# Substitutions in a minibinder against ribonuclease VapC

The target is the bacterial ribonuclease VapC: MICIDTNVLVRYLVQDDPEQSVLANRLIDGLSAECPGFIALLTLAELVWVLRRAYGYRRELIQQALAAILTTVEFHIEDRPLALAALQAYENGCGDYADCLIVHGALRAGCETIYTFDRKAARHAGFRLLA

The starting minibinder is: MSKLKLIQYIQRLILYIVKLKIQEEFEKQLLKKAADKDPESAKKIRKKIEYLEEKIKKLEEKLEALEKELKEN

In silico complex, binder last:
């Protein structure tokens, strides 16, 4: 099993670097159920951030990319149930994908409240502004 | 084709379609920058976008047919 970093996923999806995109294609297209690619939760959060902030993709297209990645058997997701729950929350308007992962991770851990200084994040269920 | 293999094929097809859509959006961003400033580049970019749109359309039709087959068993 090999690990796929954020920049490899970006090159695979965006195809914006002639040499690196070809290498990313070969790596990912060569995966199998017997030799899958590991994707960490942190990598998924970073991927969404890069696609949104660095490339300016719309939320809807990023949601489609996440859904496709999370349903591909050749990808071994660090915690697929958590990633899927976070995706559902993200599709429903729960902040950024990283926030959705934090919320669902906190719920699984039995946390009562998530404290934050971010006024926008505090508007979402489970968050409280630390003042 | 077995139901499991059909599901797996559909999953890979969806990933590929999304990859093409992301590529198309990237080319559209490049076109905005090239527009009237570099007509020769803009022409090449528009041709690439047309190719991607045609390929996406054909693959989405294939996906729809396969999804119908899966539901019907």
């Amino acid at each position: 099993m090999i690990c796929i970093d954020t920049n490899v996923l970006v090159r695979y999806l965006v195809q914006d670097d002639p040499e690196q995109s070809v290498l990313a294609n070969r790596l990912i297209d060569g995966l199998s159920a017997e030799c899958p690619g590991f994707i960490a939760l942190l990598t998924l959060a970073e991927l969404v951030w890069v696609l949104r902030r660095a490339y300016g993709y719309r939320r809807e297209l990023i949601q489609q990319a996440l859904a496709a990645i999370l349903t591909t058997v050749e990808f071994h997701i660090e915690d697929r149930p958590l990633a899927l729950a976070a995706l559902q929350a993200y599709e429903n308007g729960c902040g950024d994908y990283a926030d959705c992962l934090i919320v669902h991770g906190a719920l699984r851990a039995g946390c009562e409240t998530i404290y934050t200084f971010d006024r926008k994040a505090a508007r979402h269920a489970g968050f409280r502004l630390l003042a | 084709m077995s139901k499991l293999k059909l599901i797996q094929y559909i999953q890979r097809l969806i990933l590929y379609i999304v990859k093409l859509k992301i590529q198309e959006e990237f080319e559209k961003q490049l076109l905005k920058k090239a527009a009237d400033k570099d007509p020769e580049s803009a022409k090449k970019i528009r041709k690439k976008i047309e190719y991607l749109e045609e390929k996406i359309k054909k693959l989405e039709e294939k996906l729809e047919a396969l999804e119908k087959e899966l539901k019907e068993n």

All structures and binding outcomes here are computed predictions, with no experimental measurements behind them.

## Trial 1: K19I

Binder K19 lies against target Y12 and Q15 and hydrogen-bonds to N25. What happens when a hydrophobic isoleucine takes its place?

Predicted binding is weaker, so the starting design remains the running best. I19 touches target Y12 and L13 but gives up Q15 and N25, and binder L15, I22 and F26 also lose contacts. A short, nonpolar side chain probably cannot replace lysine's reach and polar tip.

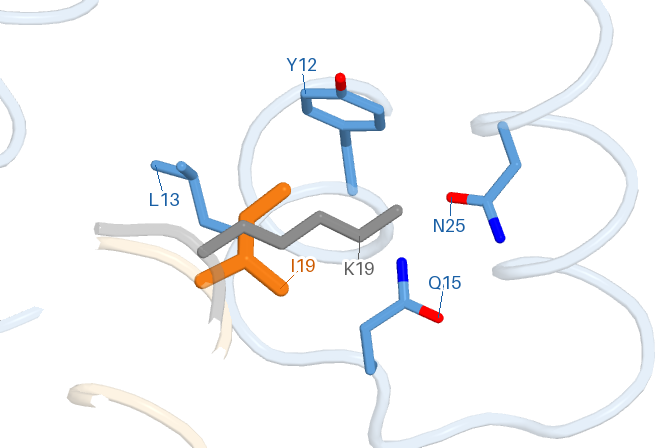
K19I, with the old side chain in gray, the new one in orange, and target Y12, L13, Q15 and N25 in blue. Throughout, dashed lines are the polar contacts of just the one model drawn; the text follows the consensus of the predictions, so the two can differ.

## Trial 2: I22V

Binder I22 nestles among target L13, V14, Y57 and L61, and its backbone hydrogen-bonds to Y57. Does trimming it by one carbon matter?

It does: predicted binding is stronger, and I22V joins the running best. Valine keeps the same partners, while binder K21 loses its hydrogen bond to target Q64. The contacts do not explain the gain, though the smaller side chain may fit more comfortably.

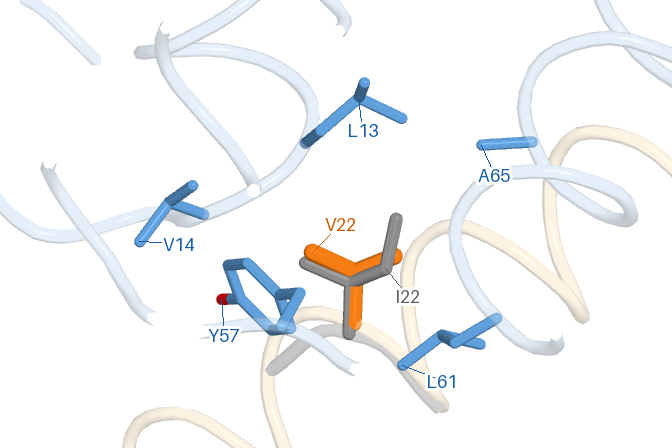
I22V among target L13, V14, Y57, L61 and A65.

## Trial 3: K19R

How does arginine compare with binder K19, which meets target Y12, Q15 and N25?

Predicted binding is essentially unchanged, and lysine stays. R19 preserves those contacts, including the hydrogen bond, and adds target L13, while binder R12 gains a hydrogen bond to the backbone of target D29. Either long, positively charged side chain seems to serve.

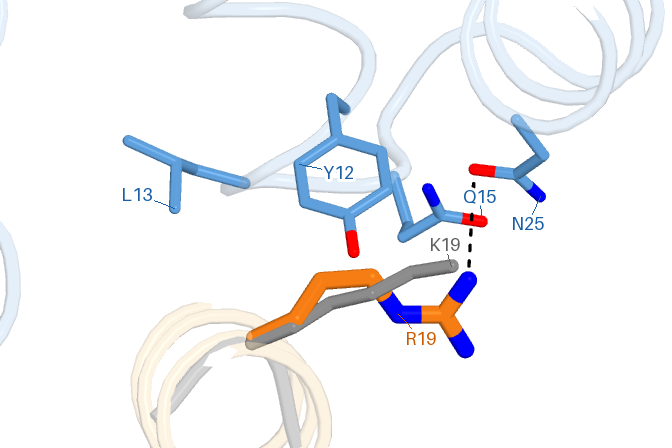
K19R beside target Y12, L13, Q15 and N25.

## Trial 4: Q8V

Binder Q8 rests against target V73. What comes of facing that valine with another valine?

There is little difference in predicted binding, so Q8 is retained. V8 touches the same target residue, suggesting that this contact gains little from a more hydrophobic partner.

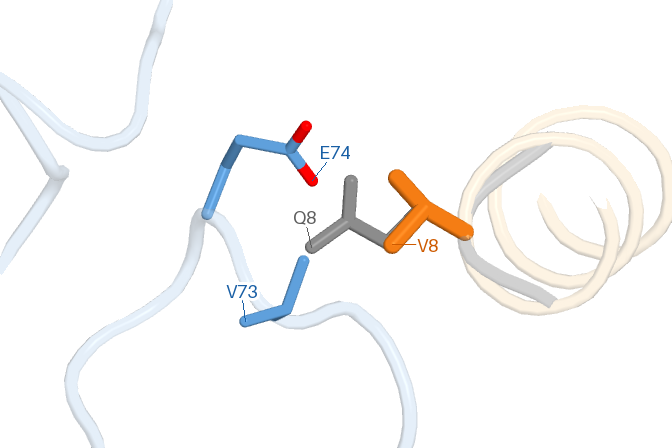
Q8V near target V73 and E74.

## Trial 5: K5E

Binder K5 has no consistent contact with the target. Will reversing its charge have an effect?

Predicted binding stays about level, and the running best keeps K5. Glutamate finds no lasting partner either, so the position is probably too remote for its charge to count.

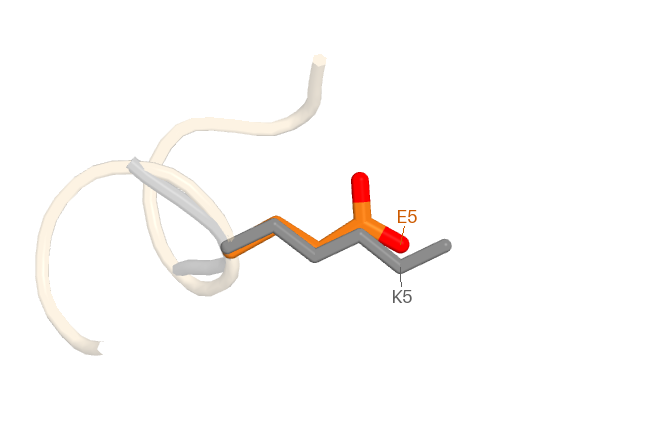
K5E, with no target residue near enough to be drawn.

## Trial 6: R12I

Binder R12 lies along target E74 and forms a salt bridge with it. How does isoleucine fare here?

It reduces predicted binding and is set aside. I12 only grazes target E74 and has no charge to pair with the carboxylate, making the lost salt bridge and packing the likely cause.

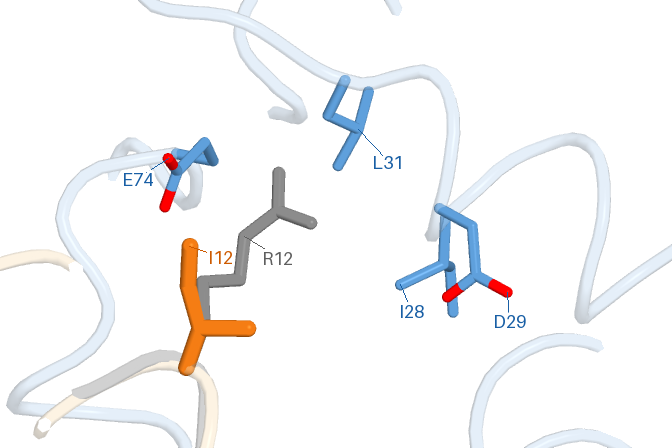
R12I with target I28, D29, L31 and E74.

## Trial 7: K21L

In the running best, binder K21 just brushes target L61 and Q64. What does leucine make of those neighbors?

Predicted binding is much the same, and K21 remains. Leucine's contact is just as faint, so it presumably buries little surface. Binder R12 again picks up a hydrogen bond to the backbone of target D29, without evident benefit.

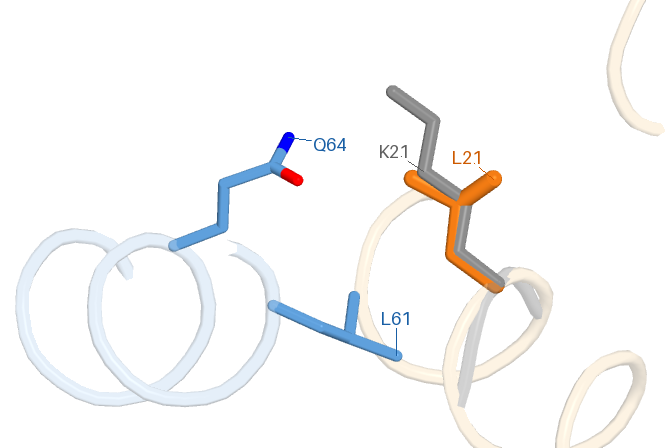
K21L near target L61 and Q64.

## Trial 8: Q23E

Binder Q23 sits against target Q15. What if it keeps its shape but acquires a negative charge?

The substitution leaves predicted binding about where it was and is not carried forward. E23 still meets target Q15. Binder K19 loses its hydrogen bond to target N25, which suggests that this bond alone does not account for lysine's value.

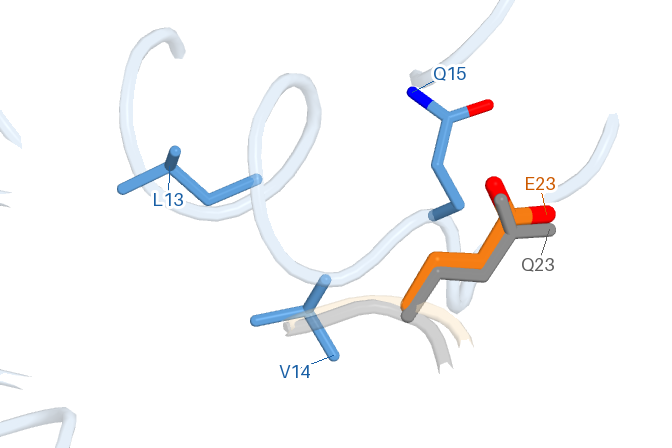
Q23E alongside target L13, V14 and Q15.

## Trial 9: L15F + K21N + F26M

Binder L15 fits against target Y12, A68 and F75; binder K21 skims target L61 and Q64; and binder F26 covers target V14, D16 and Y55. What follows when all three change together?

Predicted binding is far weaker, and none is kept. F15 adds target L13 and I69, N21 scarcely reaches target L61, and M26 retains only target Y55. Elsewhere, binder Q11, V18 and K19 lose contacts with target T71, A68 and Q15, respectively. The bulky F15 may displace the helix, and methionine may cover too little surface, but this trial cannot separate the causes.

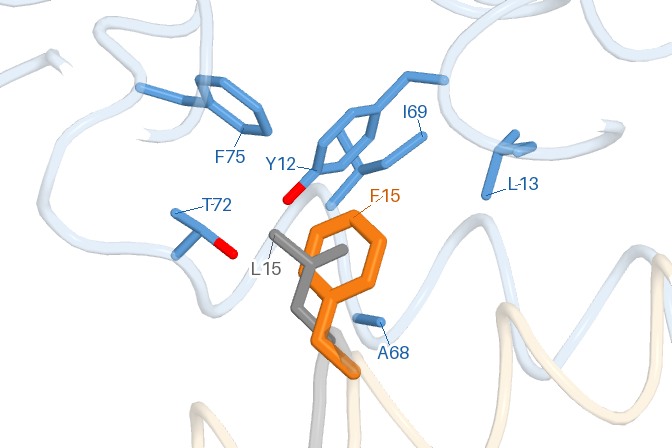
L15F among target Y12, L13, A68, I69, T72 and F75.

## Trial 10: K21R

Would arginine's extra length change anything for binder K21, at the fringe of target L61 and Q64?

Predicted binding holds steady, as does the running best. R21 makes the same glancing contacts. With lysine, leucine and arginine performing alike, this side chain appears to contribute little.

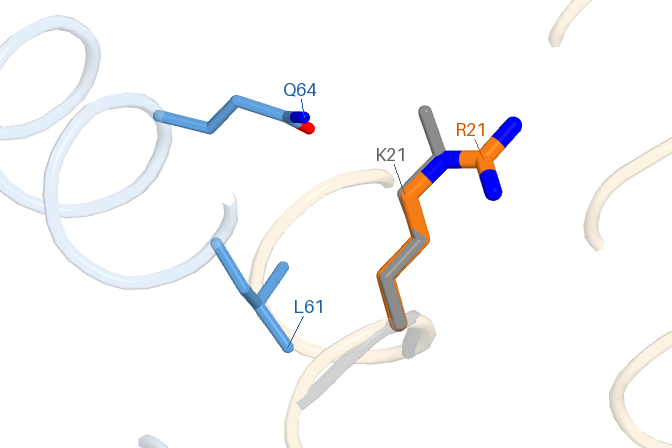
K21R next to target L61 and Q64.

## Trial 11: K19G

Binder K19 spans target Y12, Q15 and N25. What is the effect of removing its side chain altogether?

Predicted binding is reduced, so lysine is kept. G19 has only a faint contact with target L13. Glycine may also loosen the helix, but together with isoleucine and arginine it points to a preference for a long side chain with a polar end.

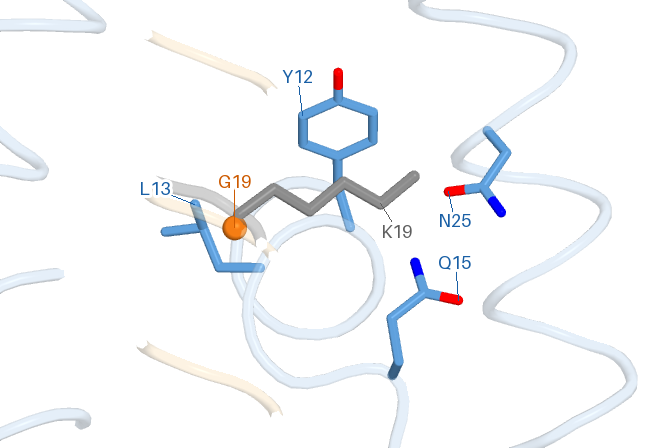
K19G with target Y12, L13, Q15 and N25.

## Trial 12: V22G

Binder V22 occupies the space between target L13, V14, Y57 and L61. What happens if this position shrinks again, to glycine?

The result is much weaker predicted binding, and valine stays. G22 hardly reaches those residues. Binder V18 also loses target A68, and binder E25 loses target Y57 and L61, although binder K21 now engages target L61 and Q64. Valine probably fills a hollow that glycine leaves empty and isoleucine slightly crowds.

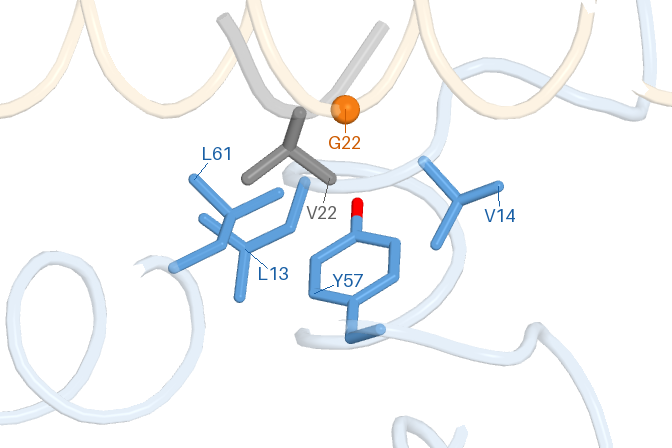
V22G amid target L13, V14, Y57 and L61.

## Trial 13: L15S

Binder L15 contacts the largely nonpolar patch of target Y12, A68 and F75. How does a small, polar serine do there?

Predicted binding is greatly reduced, and L15 is retained. The variant cannot be placed reliably on the target, so its contacts are unknown. A reasonable inference is that leucine provides a hydrophobic anchor that serine cannot.

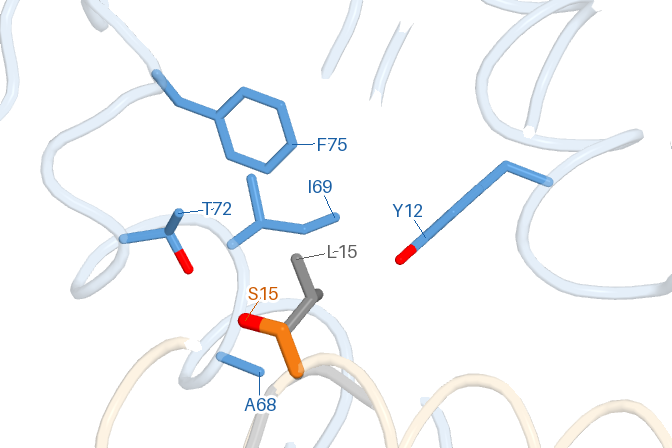
L15S, overlaid on the earlier design's pose, with target Y12, A68, I69, T72 and F75.

## Trial 14: L15I

Isoleucine matches leucine in size but branches closer to the backbone. How does it compare with binder L15 against target Y12, A68 and F75?

Predicted binding is far weaker, leaving the running best as it is. I15 keeps target A68 and F75 but trades Y12 for I69, while binder K21 regains its hydrogen bond to target Q64. These modest shifts do not fully explain so large a loss. The site seems to select for leucine's shape as well as its hydrophobicity.

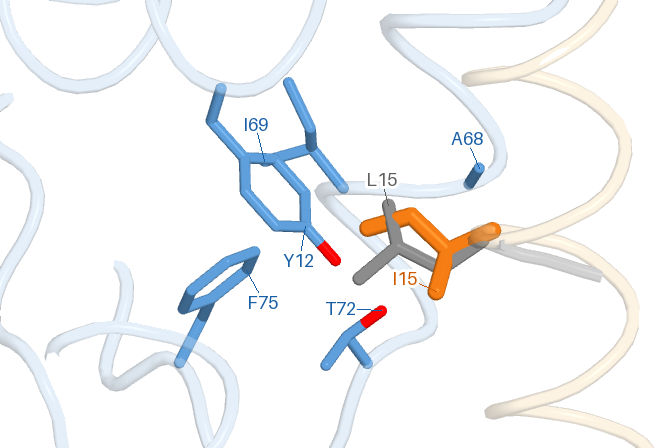
L15I against target Y12, A68, I69, T72 and F75.

## Trial 15: Q11K + Q23H + F26Y

Binder Q11 touches target T71 and hydrogen-bonds to its backbone; binder Q23 meets target Q15; and binder F26 lies over target V14, D16 and Y55. What do lysine, histidine and tyrosine do in their places?

Predicted binding is improved, and all three enter the running best. K11 stays against target T71 but loses the hydrogen bond. H23 keeps target Q15 and gains a backbone-to-backbone hydrogen bond with target L13, while Y26 preserves the ring's contacts. The new bond may reflect closer seating of the helix, but no single substitution can be credited.

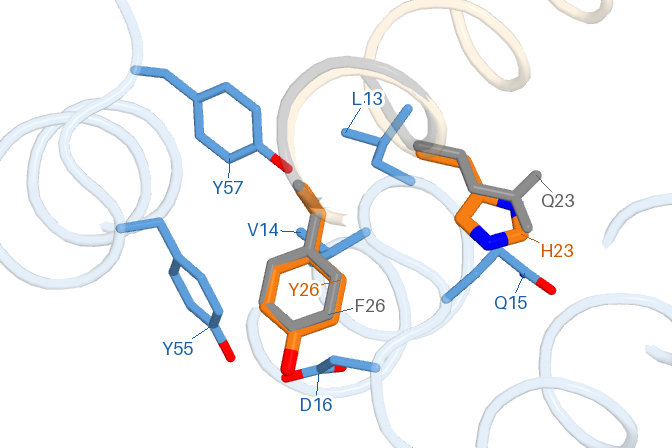
F26Y and Q23H with target L13, V14, Q15, D16, Y55 and Y57.

## Trial 16: Q8Y

Binder Q8 still leans on target V73 in the new running best. Does a large aromatic ring alter the picture?

Predicted binding shows no clear change, so glutamine stays. Y8 simply touches target V73, as glutamine and valine do, which suggests a position tolerant of both size and polarity.

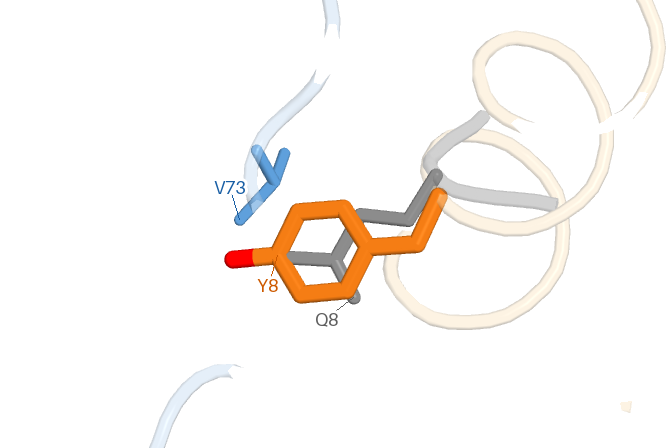
Q8Y beside target V73.

## The final design

The best design overall carries Q11K + I22V + Q23H + F26Y, and its predicted binding is stronger than that of the starting design.

Its sequence is: MSKLKLIQYIKRLILYIVKLKVHEEYEKQLLKKAADKDPESAKKIRKKIEYLEEKIKKLEEKLEALEKELKEN

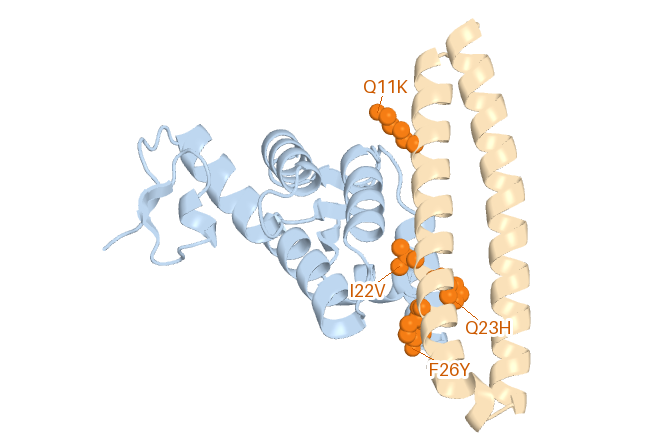
The whole final complex, with the target in pale blue, the binder in pale orange, and the side chains that differ from the start as orange spheres.

## What VapC wants from a binder

The predictions favor a helix anchored by closely fitted hydrophobic side chains at binder positions 15 and 22. Position 15 calls for leucine against target A68 and F75. Position 22 does best with valine among target L13, V14, Y57 and L61, with isoleucine less favorable.

Around these anchors, they favor long, positively charged residues: arginine at binder position 12 to pair with target E74, and lysine or arginine at binder position 19 to reach target Y12, Q15 and N25. Binder K11, H23 and Y26 are favored as a set, which keeps an aromatic ring over target V14, D16 and Y55. Binder V18, E25 and Q29 also contact the target in the model, but their preferences are untested. Binder positions 5, 8 and 21 tolerate each single substitution tried.

The predictions argue most strongly against serine or isoleucine at binder position 15, glycine at 22, and the combination L15F + K21N + F26M. They also disfavor isoleucine at 12, and isoleucine or glycine at 19, where the target appears to reward both reach and a polar tip.